The target is a DUF4258 domain-containing protein from the unclassified Parcubacteria group.

Target sequence: MLRIVFSSHALYQMRERNIPRRLVIATLNYPDRTAAQSNQRVRAVKLFKRNKKKYLIVTIYEERANVQKVITVFITSKIKKFLNSL

Starting minibinder sequence: NELERRARRVAERVFKRLAPEVARRARRRGLRLTNVAVVAYPSSDGRSLVFVGYFGPRRVKPIRARIEVPRRIAADPRALRRVLLREARRRLFR

Structure prediction before any mutation:
Amino acid sequence: MLRIVFSSHALYQMRERNIPRRLVIATLNYPDRTAAQSNQRVRAVKLFKRNKKKYLIVTIYEERANVQKVITVFITSKIKKFLNSL
Amino acid sequence: NELERRARRVAERVFKRLAPEVARRARRRGLRLTNVAVVAYPSSDGRSLVFVGYFGPRRVKPIRARIEVPRRIAADPRALRRVLLREARRRLFR
Repeated sequence: MLRIVFSSHALYQMRERNIPRRLVIATLNYPDRTAAQSNQRVRAVKLFKRNKKKYLIVTIYEERANVQKVITVFITSKIKKFLNSL
Repeated sequence: NELERRARRVAERVFKRLAPEVARRARRRGLRLTNVAVVAYPSSDGRSLVFVGYFGPRRVKPIRARIEVPRRIAADPRALRRVLLREARRRLFR
């Protein structure tokens, strides 16, 4: 199992955006889509439902050896935009 | 780093070339492969480049292949392509 660590930026964003750590971990472990963001950064996206509303958690992390370092986390309702391309 | 960027582009072509077969195997298990992602970075001792390919059926852990290639080989696009094809197939298709 890969270790997941959080940058201070990611922790700030999670607090400000009220995104639980468990949902970020679920996004990394069971994404609906994974794409390269840059040479070492991966964008993982997962669809969630809460109170009959749909939203995506978008997580950008850096891949290193046995560690995934979360750099950016945000939430969006733009489902088609982030899930419709291959 | 320019070497890493060039090497990642080679790896992207290789993993995308393998994606149809990965998708076929995933489909036999009732899974749909939606995308391929590749990253590249130096090893901790700097002597190699590490390539990680992700093949993402939805709602399951991504199929992941990690290949470490000596820097000398990674600097030669044709040699890199050959090594990555061999090593990716071994890891993905056993």

All structures and binding effects described here are computed predictions, and none has been measured.

The first mutant changes binder Gly56 to Val, in the second strand, where the glycine makes no lasting contact with the target. It comes out ahead of the starting design in the prediction. The valine packs against target Pro31 and Thr34, and binder Lys61 gains contact with target Asn29, although binder Tyr41 loses a hydrogen bond. Valine suits a strand and probably covers nonpolar surface that glycine cannot reach. This mutant becomes the parent sequence, the best design so far and the basis for further mutations.

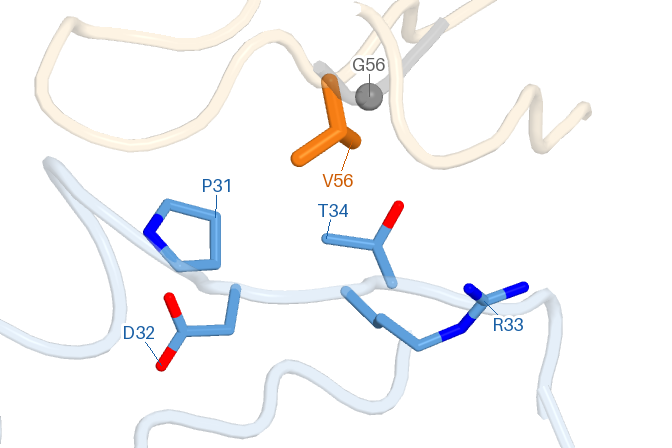
Binder Gly56 to Val near target Pro31, Asp32, Arg33 and Thr34, with the old residue in gray, the new side chain in orange and the target's residues in blue. In every panel, a dashed line is a polar contact in that particular model; the text goes by what most predictions agree on, which may be fewer bonds.

In the first strand, binder Thr34 hydrogen-bonds to the backbone of target Asp32. Mutating Thr34 to Ser leaves the prediction about level, and the parent sequence is retained. Serine makes the same bond, which suggests that threonine's extra methyl group contributes little here.

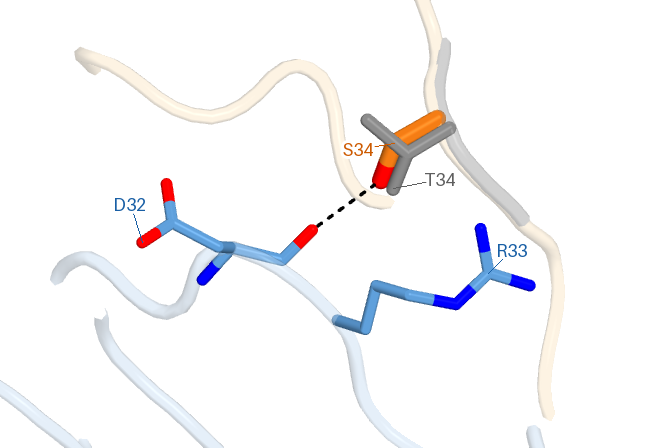
Binder Thr34 to Ser, shown with target Asp32 and Arg33.

Binder Arg64, in the third strand, rests against target Leu2 and forms a salt bridge with target Glu63. The mutant with Arg64 to Tyr falls far behind the parent sequence in the prediction and is dropped. Tyrosine finds no stable contact with the target. The likely cost is the positive charge, held on a flexible side chain that can reach the glutamate, which a rigid, neutral ring cannot replace.

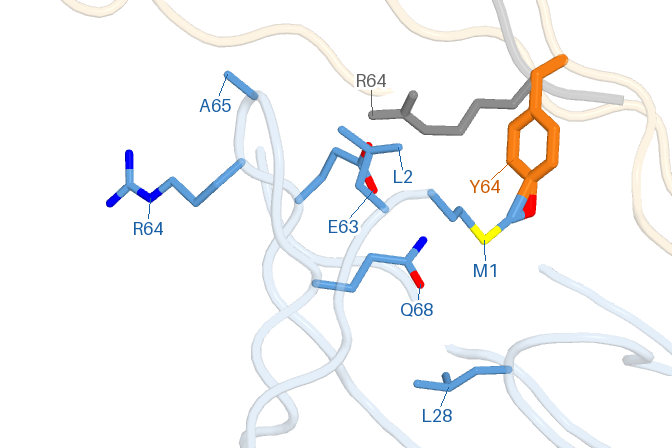
Binder Arg64 to Tyr, shown with target Met1, Leu2, Leu28, Glu63, Arg64, Ala65 and Gln68.

The next mutation is binder Val60 to Pro, in a loop where the valine only brushes target Asn29 and Tyr30. The prediction puts this mutant behind, so valine stays. Proline grazes just Tyr30, while farther away binder Val39 loses its packing on target Val42 and binder Tyr54 its hydrogen bond to target Tyr61. With so little direct contact at stake, the effect may come from a change in the loop's preferred shape.

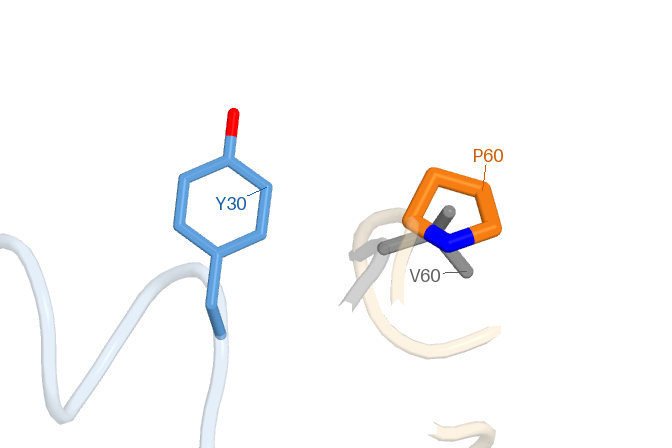
Binder Val60 to Pro, shown with target Tyr30.

Binder Val52 lies in the second strand and packs against target Glu63. With Val52 to His, the design comes out behind in the prediction and is set aside. Histidine still lies against the glutamate, but binder Val39 no longer does, and the bond from binder Tyr54 to target Tyr61 disappears. The larger, polar ring plausibly disturbs its neighbours without adding a useful bond of its own.

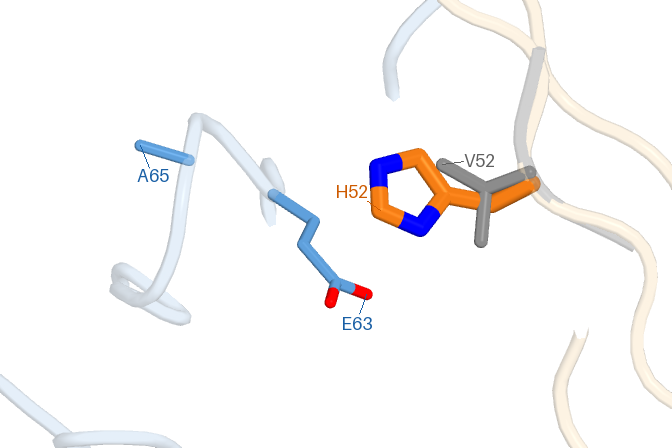
Binder Val52 to His, shown with target Glu63 and Ala65.

On the first strand, binder Ala37 sits against target Thr34 and Ala35. Changing Ala37 to Leu places the mutant behind the parent sequence in the prediction, and alanine is kept. Leucine touches more of the target, reaching Ala36 and Val42 as well. Along the same strand, however, binder Thr34 loses its bond to target Asp32, Asn35 its packing on target Arg33, and Val39 its packing on target Val42. The added bulk seems to gain local contact at the expense of the whole strand's fit.

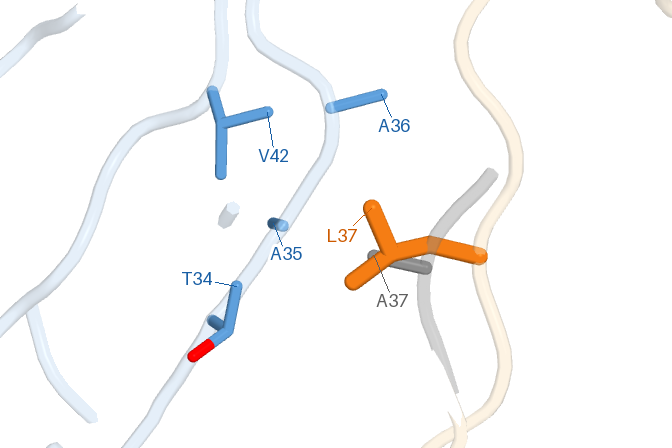
Binder Ala37 to Leu, shown with target Thr34, Ala35, Ala36 and Val42.

Binder Tyr54, in the second strand, packs on target Val42 and hydrogen-bonds to target Tyr61 and Glu63. The mutation Tyr54 to Met comes out ahead in the prediction and is taken into the parent sequence. Methionine gives up those bonds and only skims Val42 and Tyr61. Elsewhere, binder Arg8 gains packing on target Asn39 and binder Tyr41 recovers its bond to the backbone of target Ala65, while binder Val39 and Val52 lose some packing. The contacts alone do not explain the gain, but a slimmer nonpolar side chain may let the surfaces settle together more easily.

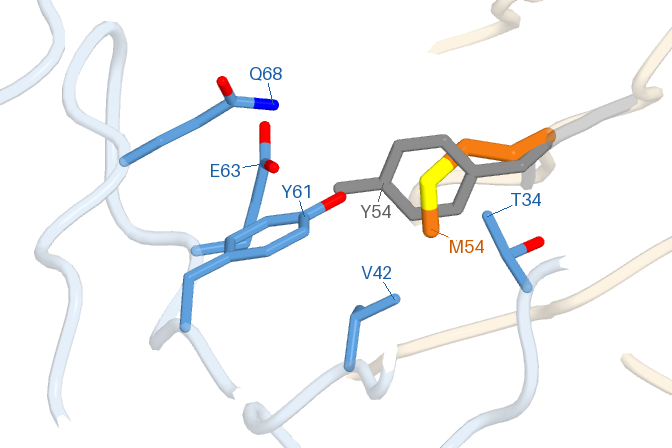
Binder Tyr54 to Met, shown with target Thr34, Val42, Tyr61, Glu63 and Gln68.

Binder Ala40, in the first strand, pairs with target Asn39 through a backbone-to-backbone hydrogen bond. The mutant carrying Ala40 to Gln trails far behind in the prediction and is discarded. The backbone bond is gone, and glutamine makes only glancing contact with target Asn39 and Gln40. Binder Arg8 and Val39 also lose their packing on Asn39, and binder Tyr41 its bond to target Ala65. A side chain can evidently matter to a backbone interaction, probably because a small one lets the two chains approach closely.

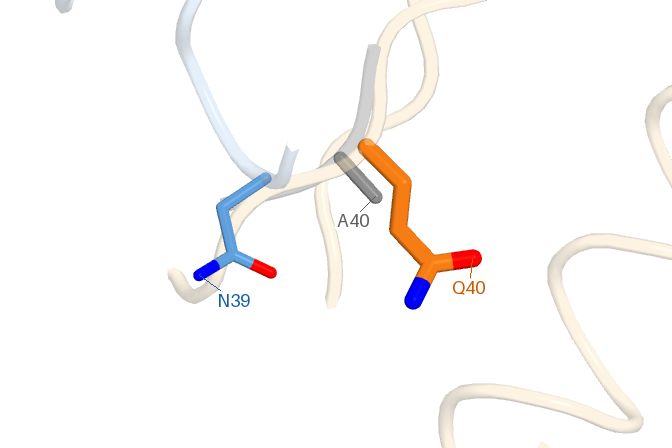
Binder Ala40 to Gln, shown with target Asn39.

Position 54 of the binder now holds a methionine in light contact with target Val42 and Tyr61. Mutating Met54 to Ile moves the design ahead in the prediction, giving a new parent sequence. Isoleucine also touches lightly, but over a wider patch that includes target Thr34 and Glu63. Binder Val52 regains its packing on Glu63 and binder Arg64 bonds to target Tyr61, while the bond from binder Tyr41 lapses. Isoleucine branches close to the backbone, favors strands and is less flexible than methionine, so it may present a better-ordered nonpolar surface.

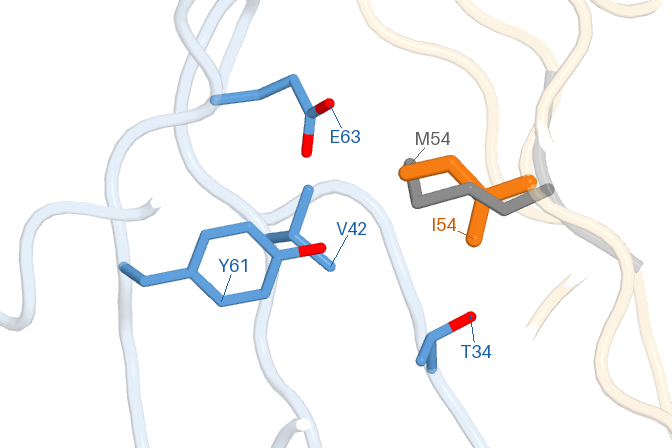
Binder Met54 to Ile, shown with target Thr34, Val42, Tyr61 and Glu63.

Back in the loop, binder Val60, still at the fringe of target Asn29 and Tyr30, is the site of the mutation Val60 to Gly. This mutant comes out behind in the prediction and is not kept. Glycine brushes the same residues, but binder Arg58 loses its salt bridge and packing with target Asp32, and binder Asn35 loses a hydrogen bond to target Thr34. Since both restrictive proline and permissive glycine fare worse, valine probably helps hold the loop in a shape that positions other residues.

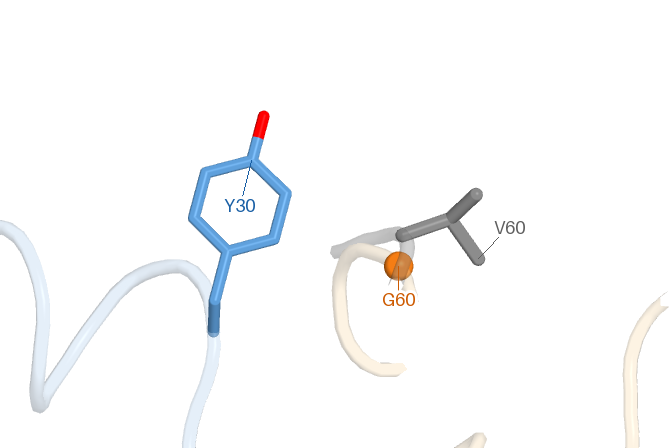
Binder Val60 to Gly, shown with target Tyr30.

Binder Val39, in the first strand, packs against target Asn39, Gln40 and Glu63. The prediction for Val39 to Ile is essentially unchanged, and the parent sequence stands. Isoleucine keeps these contacts and adds target Val42, and binder Tyr41 bonds to target Ala65 again. In exchange, binder Val52 slips off Glu63 and binder Arg64 loses its bond to target Tyr61. The site appears to accept either branched side chain, with gains and losses roughly cancelling.

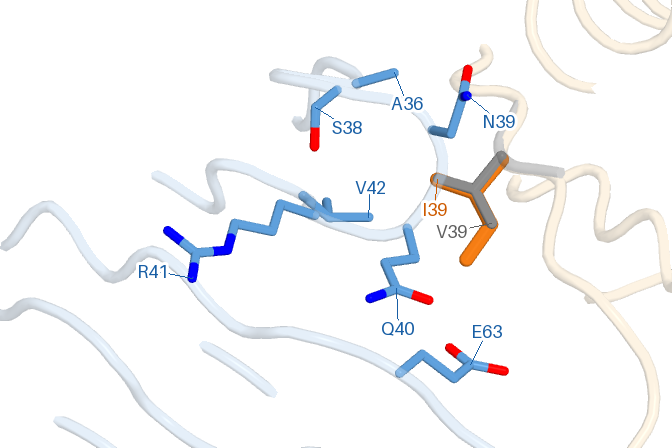
Binder Val39 to Ile, shown with target Ala36, Ser38, Asn39, Gln40, Arg41, Val42 and Glu63.

Earlier in that strand, binder Asn35 packs on target Arg33 and Thr34 and hydrogen-bonds to both the backbone and the side chain of the threonine. Asn35 to Ser comes out ahead in the prediction and joins the parent sequence. Serine preserves all these interactions. Next door, binder Thr34 gains a backbone hydrogen bond with target Arg33, and binder Tyr41 again bonds to target Ala65, though binder Val52 loses its packing. The shorter polar side chain may draw the strand closer to the target.

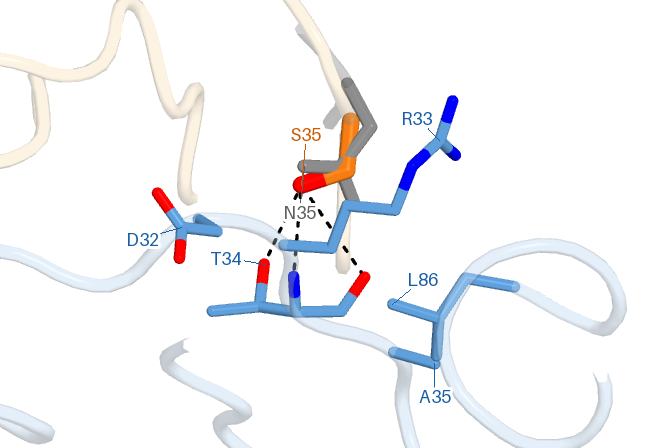
Binder Asn35 to Ser, shown with target Asp32, Arg33, Thr34, Ala35 and Leu86.

Binder Ala88 belongs to the third helix and has no persistent contact with the target. Ala88 to Gly leaves the mutant behind in the prediction, so alanine remains. Glycine makes no such contact either, and the interface offers no explanation. Glycine is a poor helix former, however, and may weaken the fold that supports the binding strands.

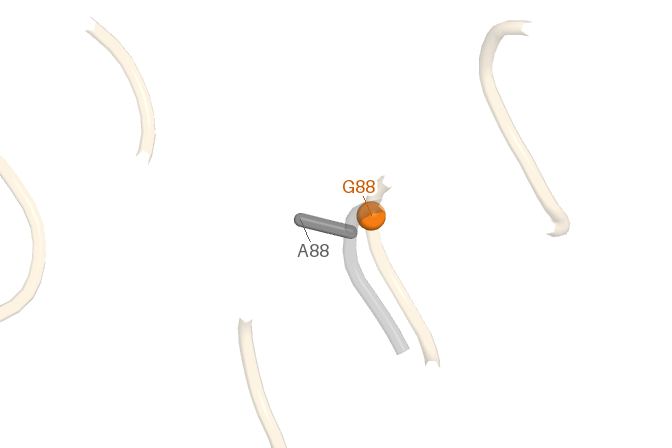
Binder Ala88 to Gly, with no target residue near enough to be drawn.

Binder Ile54 lies lightly against target Thr34, Val42, Tyr61 and Glu63. The prediction places the mutant with Ile54 to Thr far behind, and isoleucine is retained. Threonine grazes only target Thr34. It branches as isoleucine does, but is shorter and polar, so branching alone is not enough. Taken with tyrosine and methionine, this suggests that the site prefers a medium-sized nonpolar side chain, even though its contacts look light.

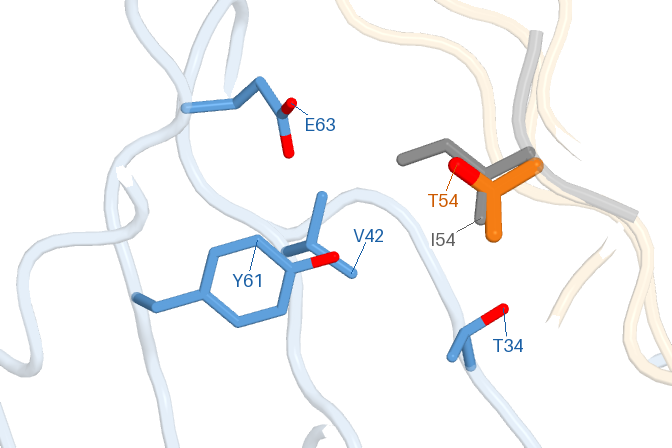
Binder Ile54 to Thr, shown with target Thr34, Val42, Tyr61 and Glu63.

In the loop, binder Lys61 packs against target Asn29 and Tyr30. Lys61 to Arg comes out about even with the parent sequence in the prediction and is not adopted. Arginine keeps the packing and adds a hydrogen bond to Asn29. That bond may be worth little because these polar groups can bond with water instead.

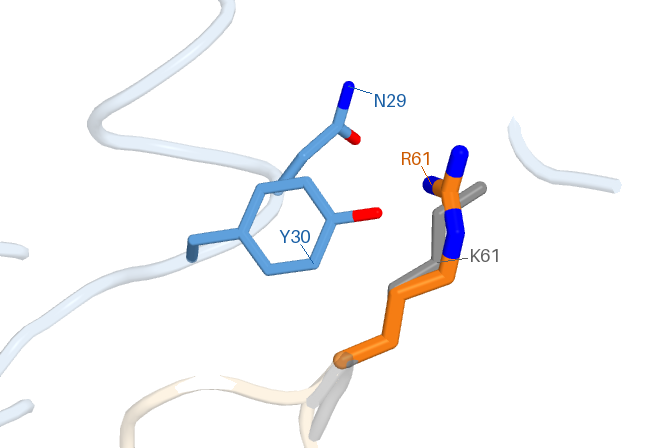
Binder Lys61 to Arg, shown with target Asn29 and Tyr30.

Binder Val38, within the first strand, has only slight contact with target Ala36. After the mutation Val38 to Pro, the design is behind in the prediction, and valine stays. Proline packs more fully on Ala36, but binder Thr34 loses its backbone bond with target Arg33 and binder Val39 its packing on target Asn39. Proline lacks a backbone amide hydrogen and fits poorly within a strand, so it likely distorts this part of the binding surface.

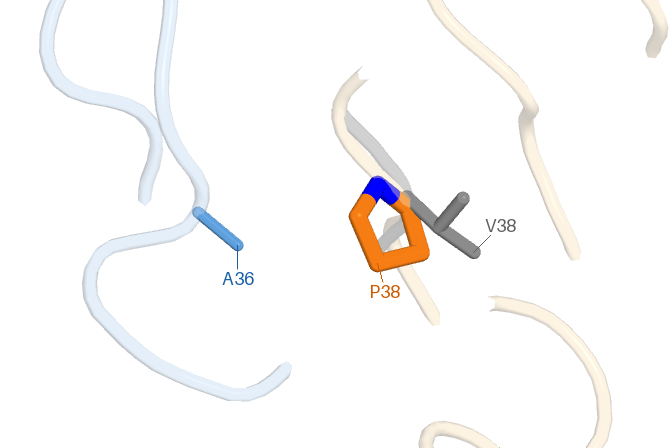
Binder Val38 to Pro, shown with target Ala36.

Binder Arg64, still resting on target Leu2 and paired with target Glu63, undergoes the mutation Arg64 to Lys. The prediction shows no clear difference, and the parent sequence keeps arginine. Lysine gives up Leu2 but packs on Glu63 and maintains the salt bridge, and binder Arg66 also pairs with that glutamate. Set beside the tyrosine mutant, this points to positive charge as the important feature of the position.

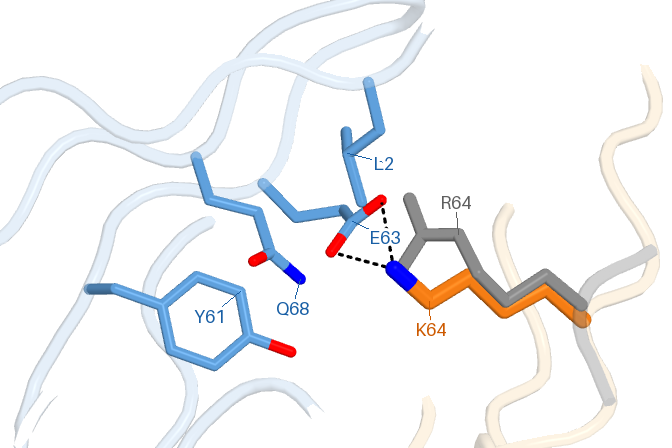
Binder Arg64 to Lys, shown with target Leu2, Tyr61, Glu63 and Gln68.

The best design overall combines Gly56 to Val, Tyr54 to Ile (by way of Met) and Asn35 to Ser. It comes out far ahead of the starting design in the prediction, and its interface is modelled with confidence.

Final minibinder sequence: NELERRARRVAERVFKRLAPEVARRARRRGLRLTSVAVVAYPSSDGRSLVFVGIFVPRRVKPIRARIEVPRRIAADPRALRRVLLREARRRLFR

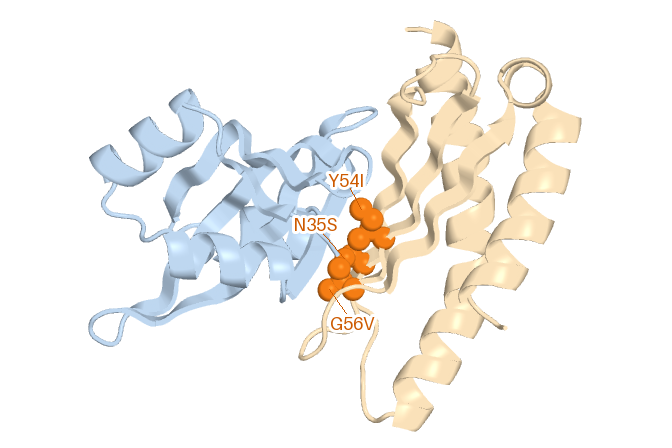
The final complex, with the target in pale blue, the binder in pale orange and the side chains that differ from the start as orange spheres.

For this target, the predictions favor a binder whose first strand lies close along target residues Asp32 to Gln40. That strand does best with a small polar residue at binder position 35, alanine at 37 and alanine at 40, where the backbone pairs with target Asn39 and binder Arg8 adds support nearby. Either threonine or serine serves at 34, and either valine or isoleucine at 39, while binder Tyr41 extends the contact to target Glu63, Arg64 and Ala65. The second strand is favored with branched nonpolar side chains: valine at 52, isoleucine at 54 facing target Val42 and Tyr61, and valine at 56 against target Pro31 and Thr34. Around these, the modelled interface uses positive residues, with binder Arg58 at target Asp32, lysine or arginine at 61 against target Asn29 and Tyr30, and arginine or lysine at 64 for target Glu63.

The predictions most strongly disfavor glutamine at binder position 40, the short polar threonine at 54 and the neutral ring of tyrosine at 64. They also argue against added bulk at 37 or 52, proline at 38 or 60, and glycine at 60 or 88, where residues with little or no target contact appear to maintain the binder's shape.